The target is a bacterial DUF302 domain-containing protein.

Target sequence: MDLQTPYAFGKTVQSSFEETETKVRKELLQEGFGILTEIDVSRKFKEKLDRNFRKYVILGACNPAMAWEAFARELNIGTLLPCNVVVYETDDGSTAVMIMDPVAALALIGNPEISQLAGKVREKMERVLSVL

Starting binder sequence: SVFSDFNRAFFEEILEEIKEYIPDDWEEVAYDAAENIAEDAGEDIEEAREFAEEEIEKIKAAQ

This is the structural model for those sequences.
Amino acid sequence: MDLQTPYAFGKTVQSSFEETETKVRKELLQEGFGILTEIDVSRKFKEKLDRNFRKYVILGACNPAMAWEAFARELNIGTLLPCNVVVYETDDGSTAVMIMDPVAALALIGNPEISQLAGKVREKMERVLSVL
Amino acid sequence: SVFSDFNRAFFEEILEEIKEYIPDDWEEVAYDAAENIAEDAGEDIEEAREFAEEEIEKIKAAQ
């Protein structure tokens, strides 16, 4: 089932959280995205607040060539990067994968070269989703 | 154009993650990653594929 917000797009899949995260990592790596940051949100809430939270991870995905071009054109773009991909377990036991929409998020910069880069990133992310 | 030292180093980092997380398909994923890295940077795709092959063979020889 396809999901969309003003700032993100993705889908739900029937695979487990663990299977889905592994496949997301595979497909991101295959497209040339390294994972620079990882936040295990469930673990953080348990550690900081002693609260149980659904399985939820934030992956900061980065393609260095595209990042280099982006920083060269807008040094402050680092406040909007890396491109986050989140994976979380839904209430019915399926898994959601949601990806920051770089076209929507980076449009505020007002730079057509950045918008072109954002489009390329979005195409890669759409390919990632298509095989999940 | 060539497959640069920077992207060779990045590919090597990616390859470590591919091996760790993708045991069944890691060779195919590694080739695809190298080609995509080169394409995104406007670098030589064939040279990137050749580099990937060399790195894959090193890993297999070490096992």

Every structure and binding outcome here comes from computation rather than experiment.

The Ile14→Leu/Asp25→Phe/Asp40→Ser change to the binder is predicted to hurt binding relative to the baseline, meaning the best design so far, which remains the starting sequence. Originally, Ile14 rests against target Leu29, Asp25 forms a salt bridge with target Lys26, and Asp40 pairs with target Lys124 while hydrogen bonding to target Asn63. The variant cannot be placed reliably on the target, so its new contacts are unknown. Removing both carboxylates plausibly costs it their attraction to the lysines.

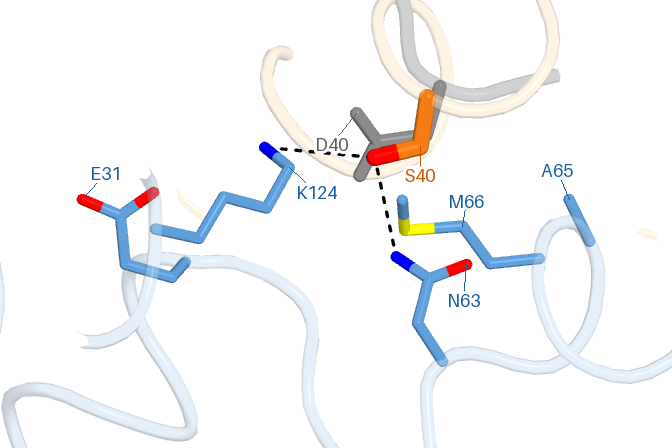
Binder swap Asp40→Ser near target Asn63 and Lys124, with the old side chain gray, the new one orange and target residues blue. Dashes in these pictures mark polar contacts in a single prediction; a bond that most other predictions lack is treated as absent in the text.

Variant Ile22→His/Ala33→Leu has lower predicted affinity than the baseline. Ile22, in the binder's loop, lies against target Lys26, while Ala33 in the second helix only grazes target Leu29 and Gln30. No dependable complex emerges. Histidine may suit the lysine's hydrocarbon stem less well, or leucine may need more room than alanine leaves.

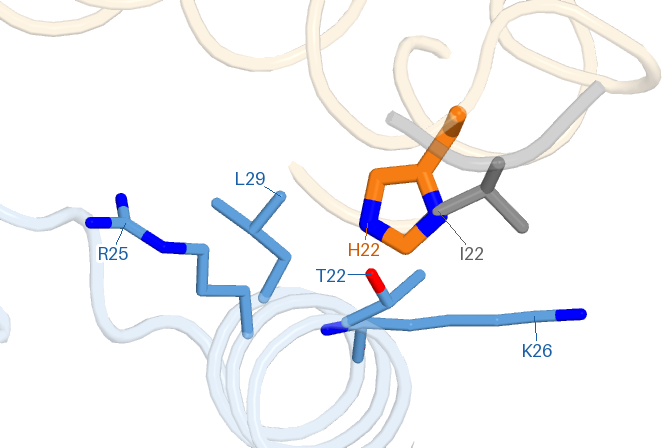
Binder swap Ile22→His beside target Thr22, Arg25, Lys26 and Leu29.

For Tyr21→Met/Asn36→Leu, the model expects binding to fall sharply. In the baseline, Tyr21 leans on target Arg25, and Asn36 hydrogen bonds to the backbone of target Gln30 while touching target Glu31. The variant's placement is uncertain. Leucine's side chain cannot make that hydrogen bond, a possible cause, although the methionine may also contribute.

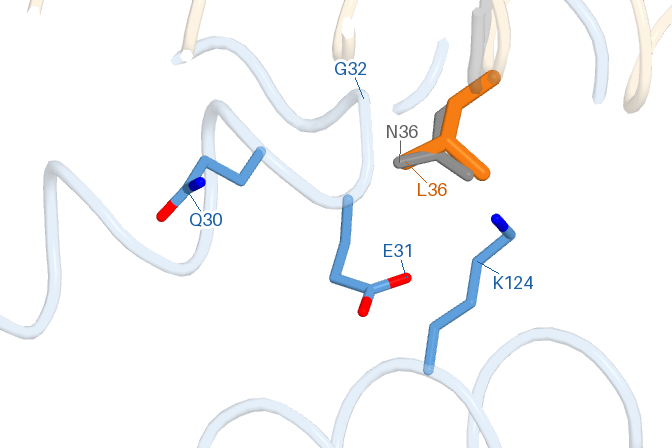
Binder swap Asn36→Leu beside target Gln30, Glu31 and Gly32.

The Glu17→Gln/Asp32→Asn change is predicted to help binding and becomes the baseline. Each swap replaces a carboxylate with a neutral amide of similar size. Gln17 keeps the contact with target Leu29 and adds a hydrogen bond to the backbone of target Ile35. Asn32 touches and hydrogen bonds to target Gln30 as aspartate did, and binder Ala33 now settles against that residue too. An amide can donate as well as accept hydrogen bonds, which may suit the target strand at Ile35, but neither swap is tested alone.

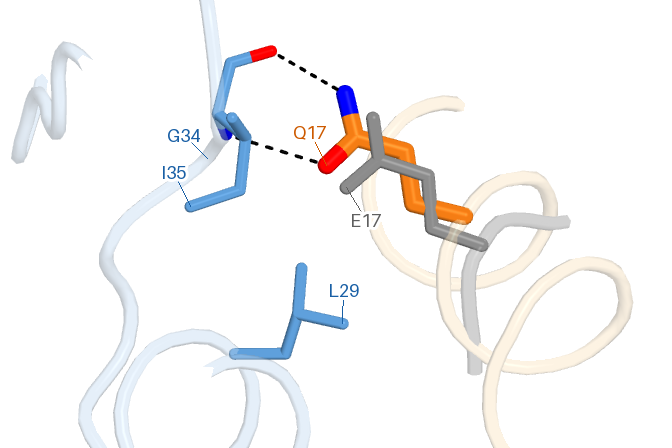
Binder swap Glu17→Gln beside target Leu29, Gly34 and Ile35.

Variant Gln17→Leu/Ile18→Tyr/Asp40→Glu has far lower predicted affinity than the baseline. With no trustworthy bound structure, only the old contacts offer clues. Leucine gives up Gln17's hydrogen bond to target Ile35, tyrosine puts a large ring where Ile18 meets target Leu29, and glutamate lengthens a side chain that already reaches target Asn63 and Lys124. Any of these could disturb the fit.

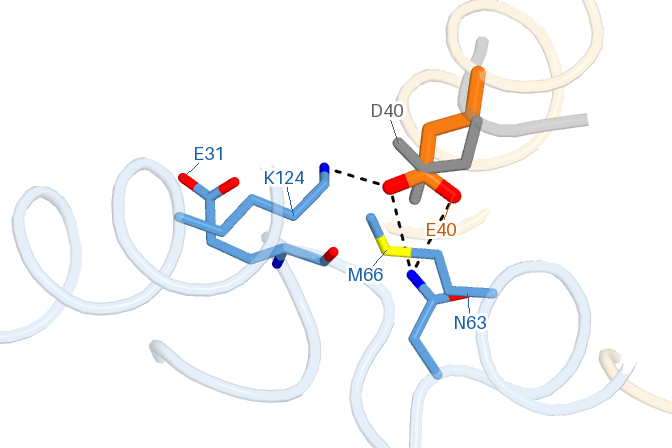
Binder swap Asp40→Glu beside target Asn63, Met66 and Lys124.

For Gln17→Met/Ile18→Trp/Asn36→Arg, the model expects binding to drop steeply. It finds no convincing arrangement of the complex. The swaps remove the amides that bond to the target backbone at Ile35 and Gln30, and again put a bulky aromatic at a position facing target Leu29. Lost hydrogen bonds and crowding are both reasonable suspects.

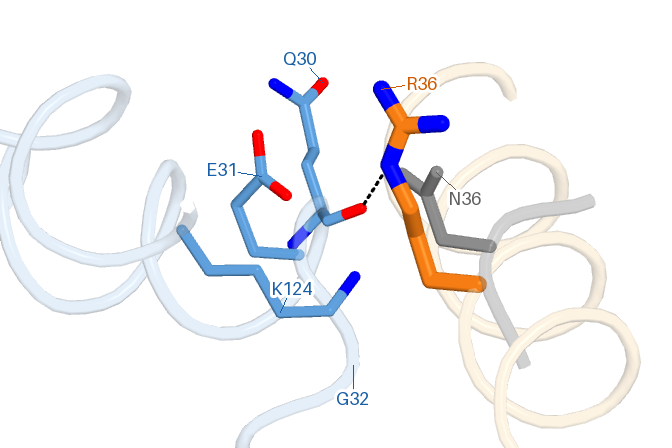
Binder swap Asn36→Arg beside target Gln30, Glu31 and Lys124.

The Ile18→Met/Asp25→Met change is predicted to weaken binding. Met18 touches target Leu29 as isoleucine did. Met25 lies along target Lys26 but, being uncharged, cannot preserve aspartate's salt bridge. This suggests that nonpolar contact is a poor substitute for the charge pair, though the greater flexibility of Met18 could matter as well.

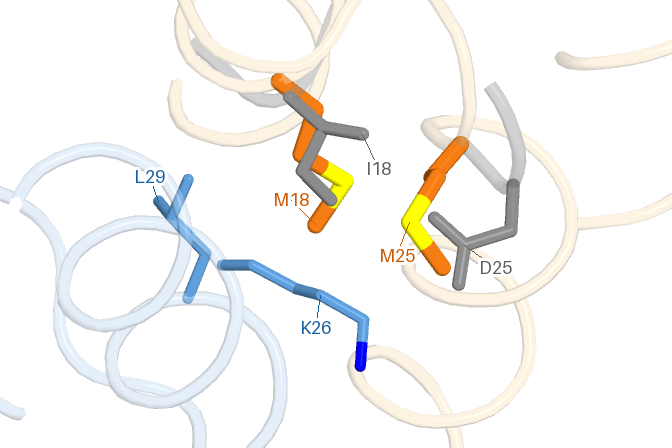
Binder swaps Ile18→Met/Asp25→Met beside target Lys26 and Leu29.

Variant Ile14→Val/Gln17→Arg/Pro23→Gly has much lower computed affinity than the baseline. Its position on the target is unresolved. Valine shortens a side chain that meets target Leu29, and arginine replaces the amide bonded to target Ile35 with a long, charged group. Binder Pro23 hardly reaches target Thr22, so any cost of glycine may come from loosening the loop.

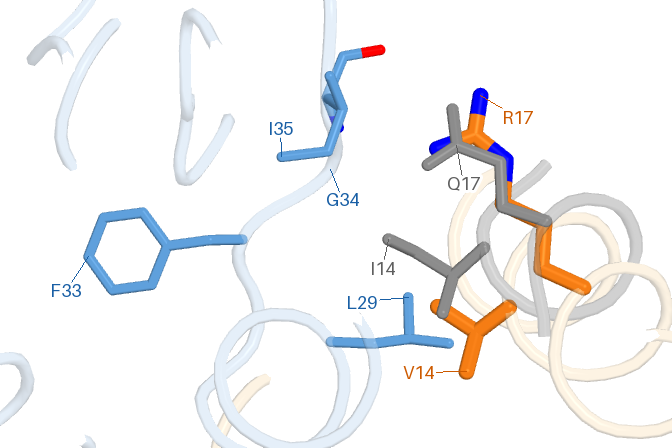
Binder swaps Ile14→Val/Gln17→Arg beside target Leu29, Phe33, Gly34 and Ile35.

For Ile22→Asp/Ile37→Phe, the model expects a large fall in binding. In the baseline, Ile22 rests on target Lys26 and Ile37 just brushes target Gly32. Aspartate might seem a natural partner for lysine, but no reliable complex supports that pairing. Position 22 may need a nonpolar side chain, or phenylalanine may be too bulky at 37.

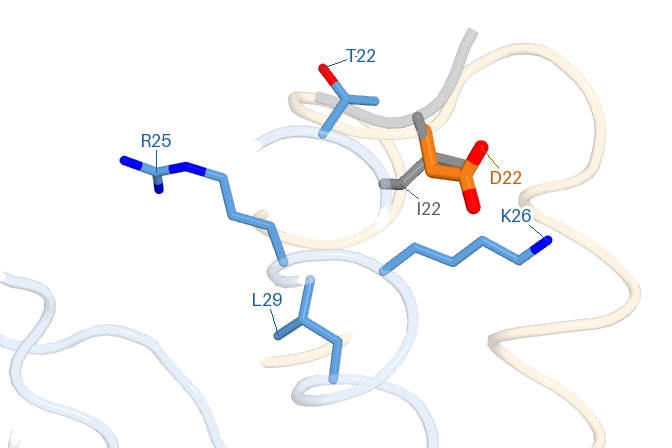
Binder swap Ile22→Asp beside target Arg25, Lys26 and Leu29.

The Phe10→Tyr/Ile22→Val change is predicted to strengthen binding, and both swaps enter the baseline. Phe10 lies against target Gly32, Gly34 and Pro64. Tyrosine keeps the ring on that proline and adds hydrogen bonds to the backbone of target Gly32, Gly34 and Cys62. Glycine has no side chain to shield its backbone, so a hydroxyl can approach closely. Val22 retains isoleucine's contact with target Lys26. The new bonds are an attractive explanation, but valine's share cannot be separated.

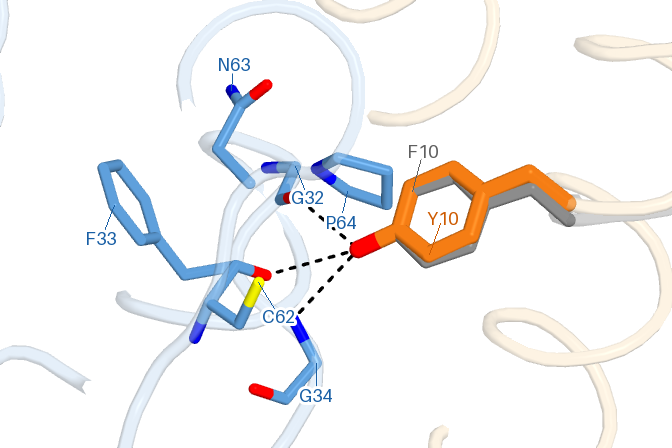
Binder swap Phe10→Tyr beside target Gly32, Gly34, Cys62 and Pro64.

Variant Asn32→Tyr/Ile37→Thr has far lower modelled affinity than the baseline. Tyr32 still touches target Gln30 but loses asparagine's hydrogen bond to it. Thr37, like isoleucine, only skims target Gly32. Elsewhere, binder Ile14 loses its packing against target Leu29, as does binder Ala33 against target Gln30, suggesting that the swaps unsettle the fit of both helices.

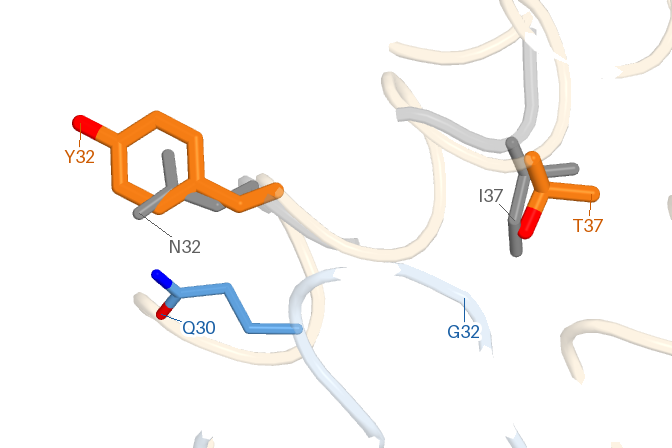
Binder swaps Asn32→Tyr/Ile37→Thr beside target Gln30 and Gly32.

For Val29→Ile/Ile37→Phe, the model expects binding to decline greatly. Val29 sits against target Lys26 and Gln30, while Ile37 scarcely meets target Gly32. Both swaps add bulk, and the variant finds no well-defined place on the target. Phe37 again accompanies a large loss, which casts suspicion on it without isolating its effect.

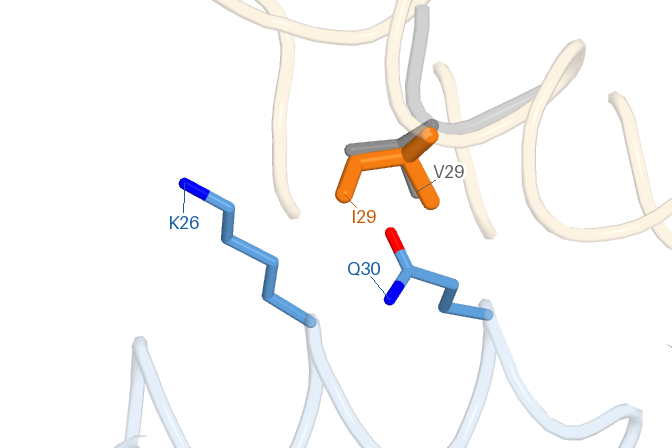
Binder swap Val29→Ile beside target Lys26 and Gln30.

The Tyr21→Thr/Asp25→Glu/Trp26→Leu change is predicted to help binding and is carried forward as the baseline. Thr21 maintains tyrosine's contact with target Arg25, so a ring seems unnecessary there. Glu25 keeps the salt bridge to target Lys26 and also packs against it, presumably through its extra methylene group. Binder position 26 has no persistent target contact before or after, so contacts cannot explain any part it plays. The gain belongs to the combination.

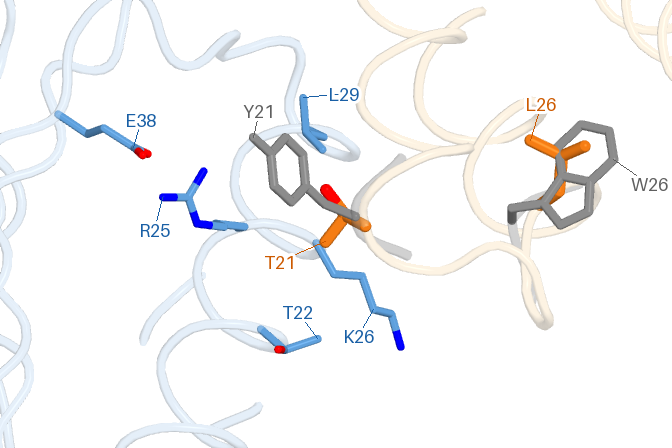
Binder swaps Tyr21→Thr/Trp26→Leu with target Thr22, Arg25, Lys26 and Leu29.

Variant Ile14→Val/Ile18→Val/Val29→Ala has much lower predicted affinity than the baseline. Both new valines still reach target Leu29, while Ala29 keeps the contact with target Gln30 but loses that with target Lys26. Every swap removes carbon, so the likely cost is thinner hydrophobic packing, even where a contact survives.

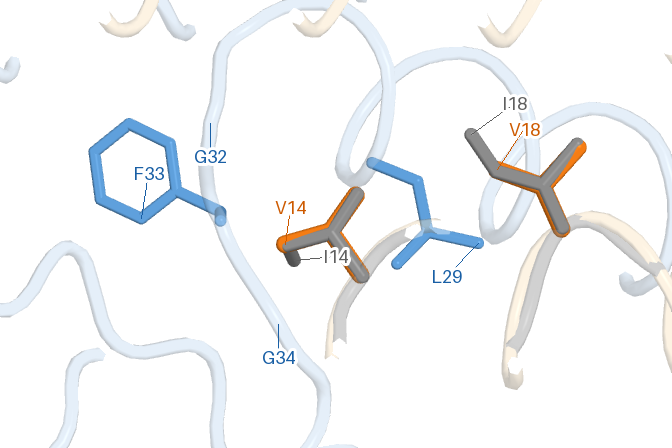
Binder swaps Ile14→Val/Ile18→Val beside target Leu29, Gly32, Phe33 and Gly34.

For Phe6→Ile/Asn32→Arg/Asn36→Lys, the model expects binding to fall. Ile6 does not sustain phenylalanine's contact with target Pro64. Arg32 and Lys36 still touch target Gln30 and Glu31, respectively, but the asparagines' hydrogen bonds to target Gln30 disappear, as does binder Ala33's packing against it. Lys36 also brings a positive charge near target Arg127, so repulsion may compound the lost contacts.

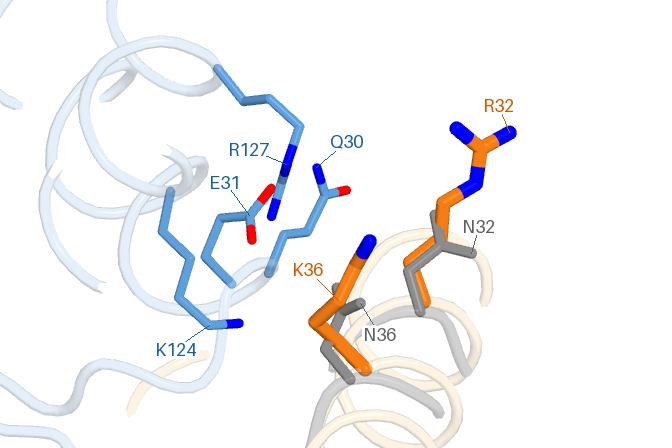
Binder swaps Asn32→Arg/Asn36→Lys beside target Gln30, Glu31, Lys124 and Arg127.

The Val29→Ile/Asn36→Leu change is predicted to hurt binding severely. Ile29 preserves valine's contacts, and Leu36 still meets target Glu31 but no longer bonds to the backbone of target Gln30. Binder Tyr10 exchanges its bonds to target Gly34 and Cys62 for hydrogen bonding to target Asn63, and binder Glu25 stops packing against target Lys26. Binder Phe6 gains contact with target Ala65 and Trp68, apparently without compensating. Such distant changes suggest that the whole binder shifts.

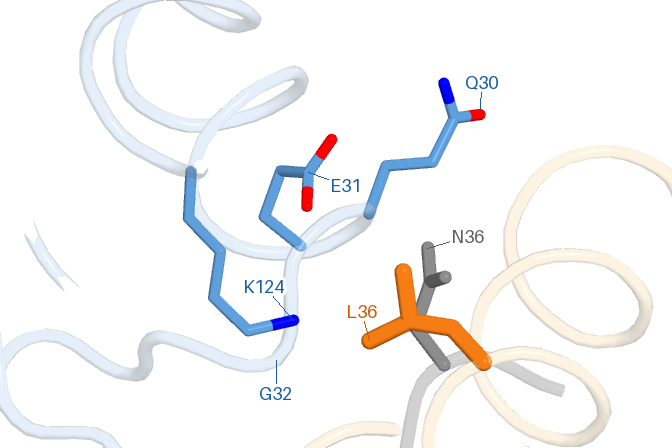
Binder swap Asn36→Leu beside target Gln30, Glu31, Gly32 and Lys124.

The best design overall carries Phe10→Tyr/Glu17→Gln/Tyr21→Thr/Ile22→Val/Asp25→Glu/Trp26→Leu/Asp32→Asn. It is predicted to bind far better than the starting design, and its interface is modelled with confidence.

Final binder sequence: SVFSDFNRAYFEEILEQIKETVPDELEEVAYNAAENIAEDAGEDIEEAREFAEEEIEKIKAAQ

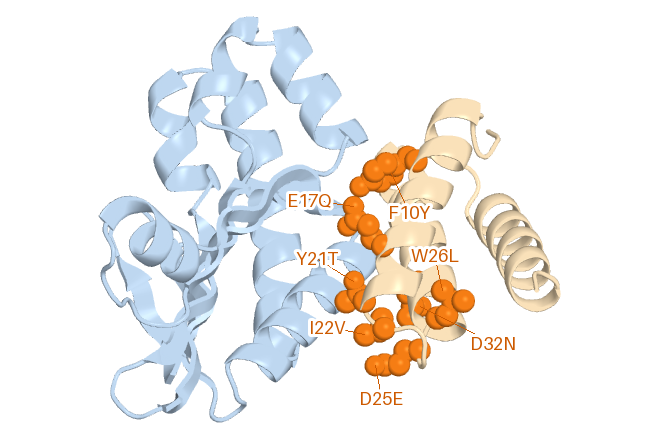
The whole final complex, with the target pale blue, the binder pale orange and side chains that differ from the start as orange spheres.

Against this target, the predictions favor hydrogen bonds to exposed backbone, supported by closely fitted nonpolar side chains. On the binder's first helix, that means tyrosine at 10 for the backbone of target Gly32, Gly34 and Cys62, and glutamine at 17 for that of target Ile35. Phenylalanine at 6 covers target Pro64, isoleucines at 14 and 18 meet target Leu29, and threonine at 21 suffices for target Arg25. In the loop, valine at 22 and glutamate at 25 give target Lys26 both packing and an opposite charge. On the second helix, the favored residues are valine at 29, alanine at 33 and asparagines at 32 and 36 around target Gln30, with aspartate at 40 for target Asn63 and Lys124.

Because the swaps come in groups, each preference is an inference. Taken together, the predictions argue against removing the binder's acids at 25 and 40, replacing its amides at 17, 32 and 36 with hydrophobic or positively charged groups, making 22 polar, placing large rings at 18 or 37, or shrinking 14, 18 and 29 together.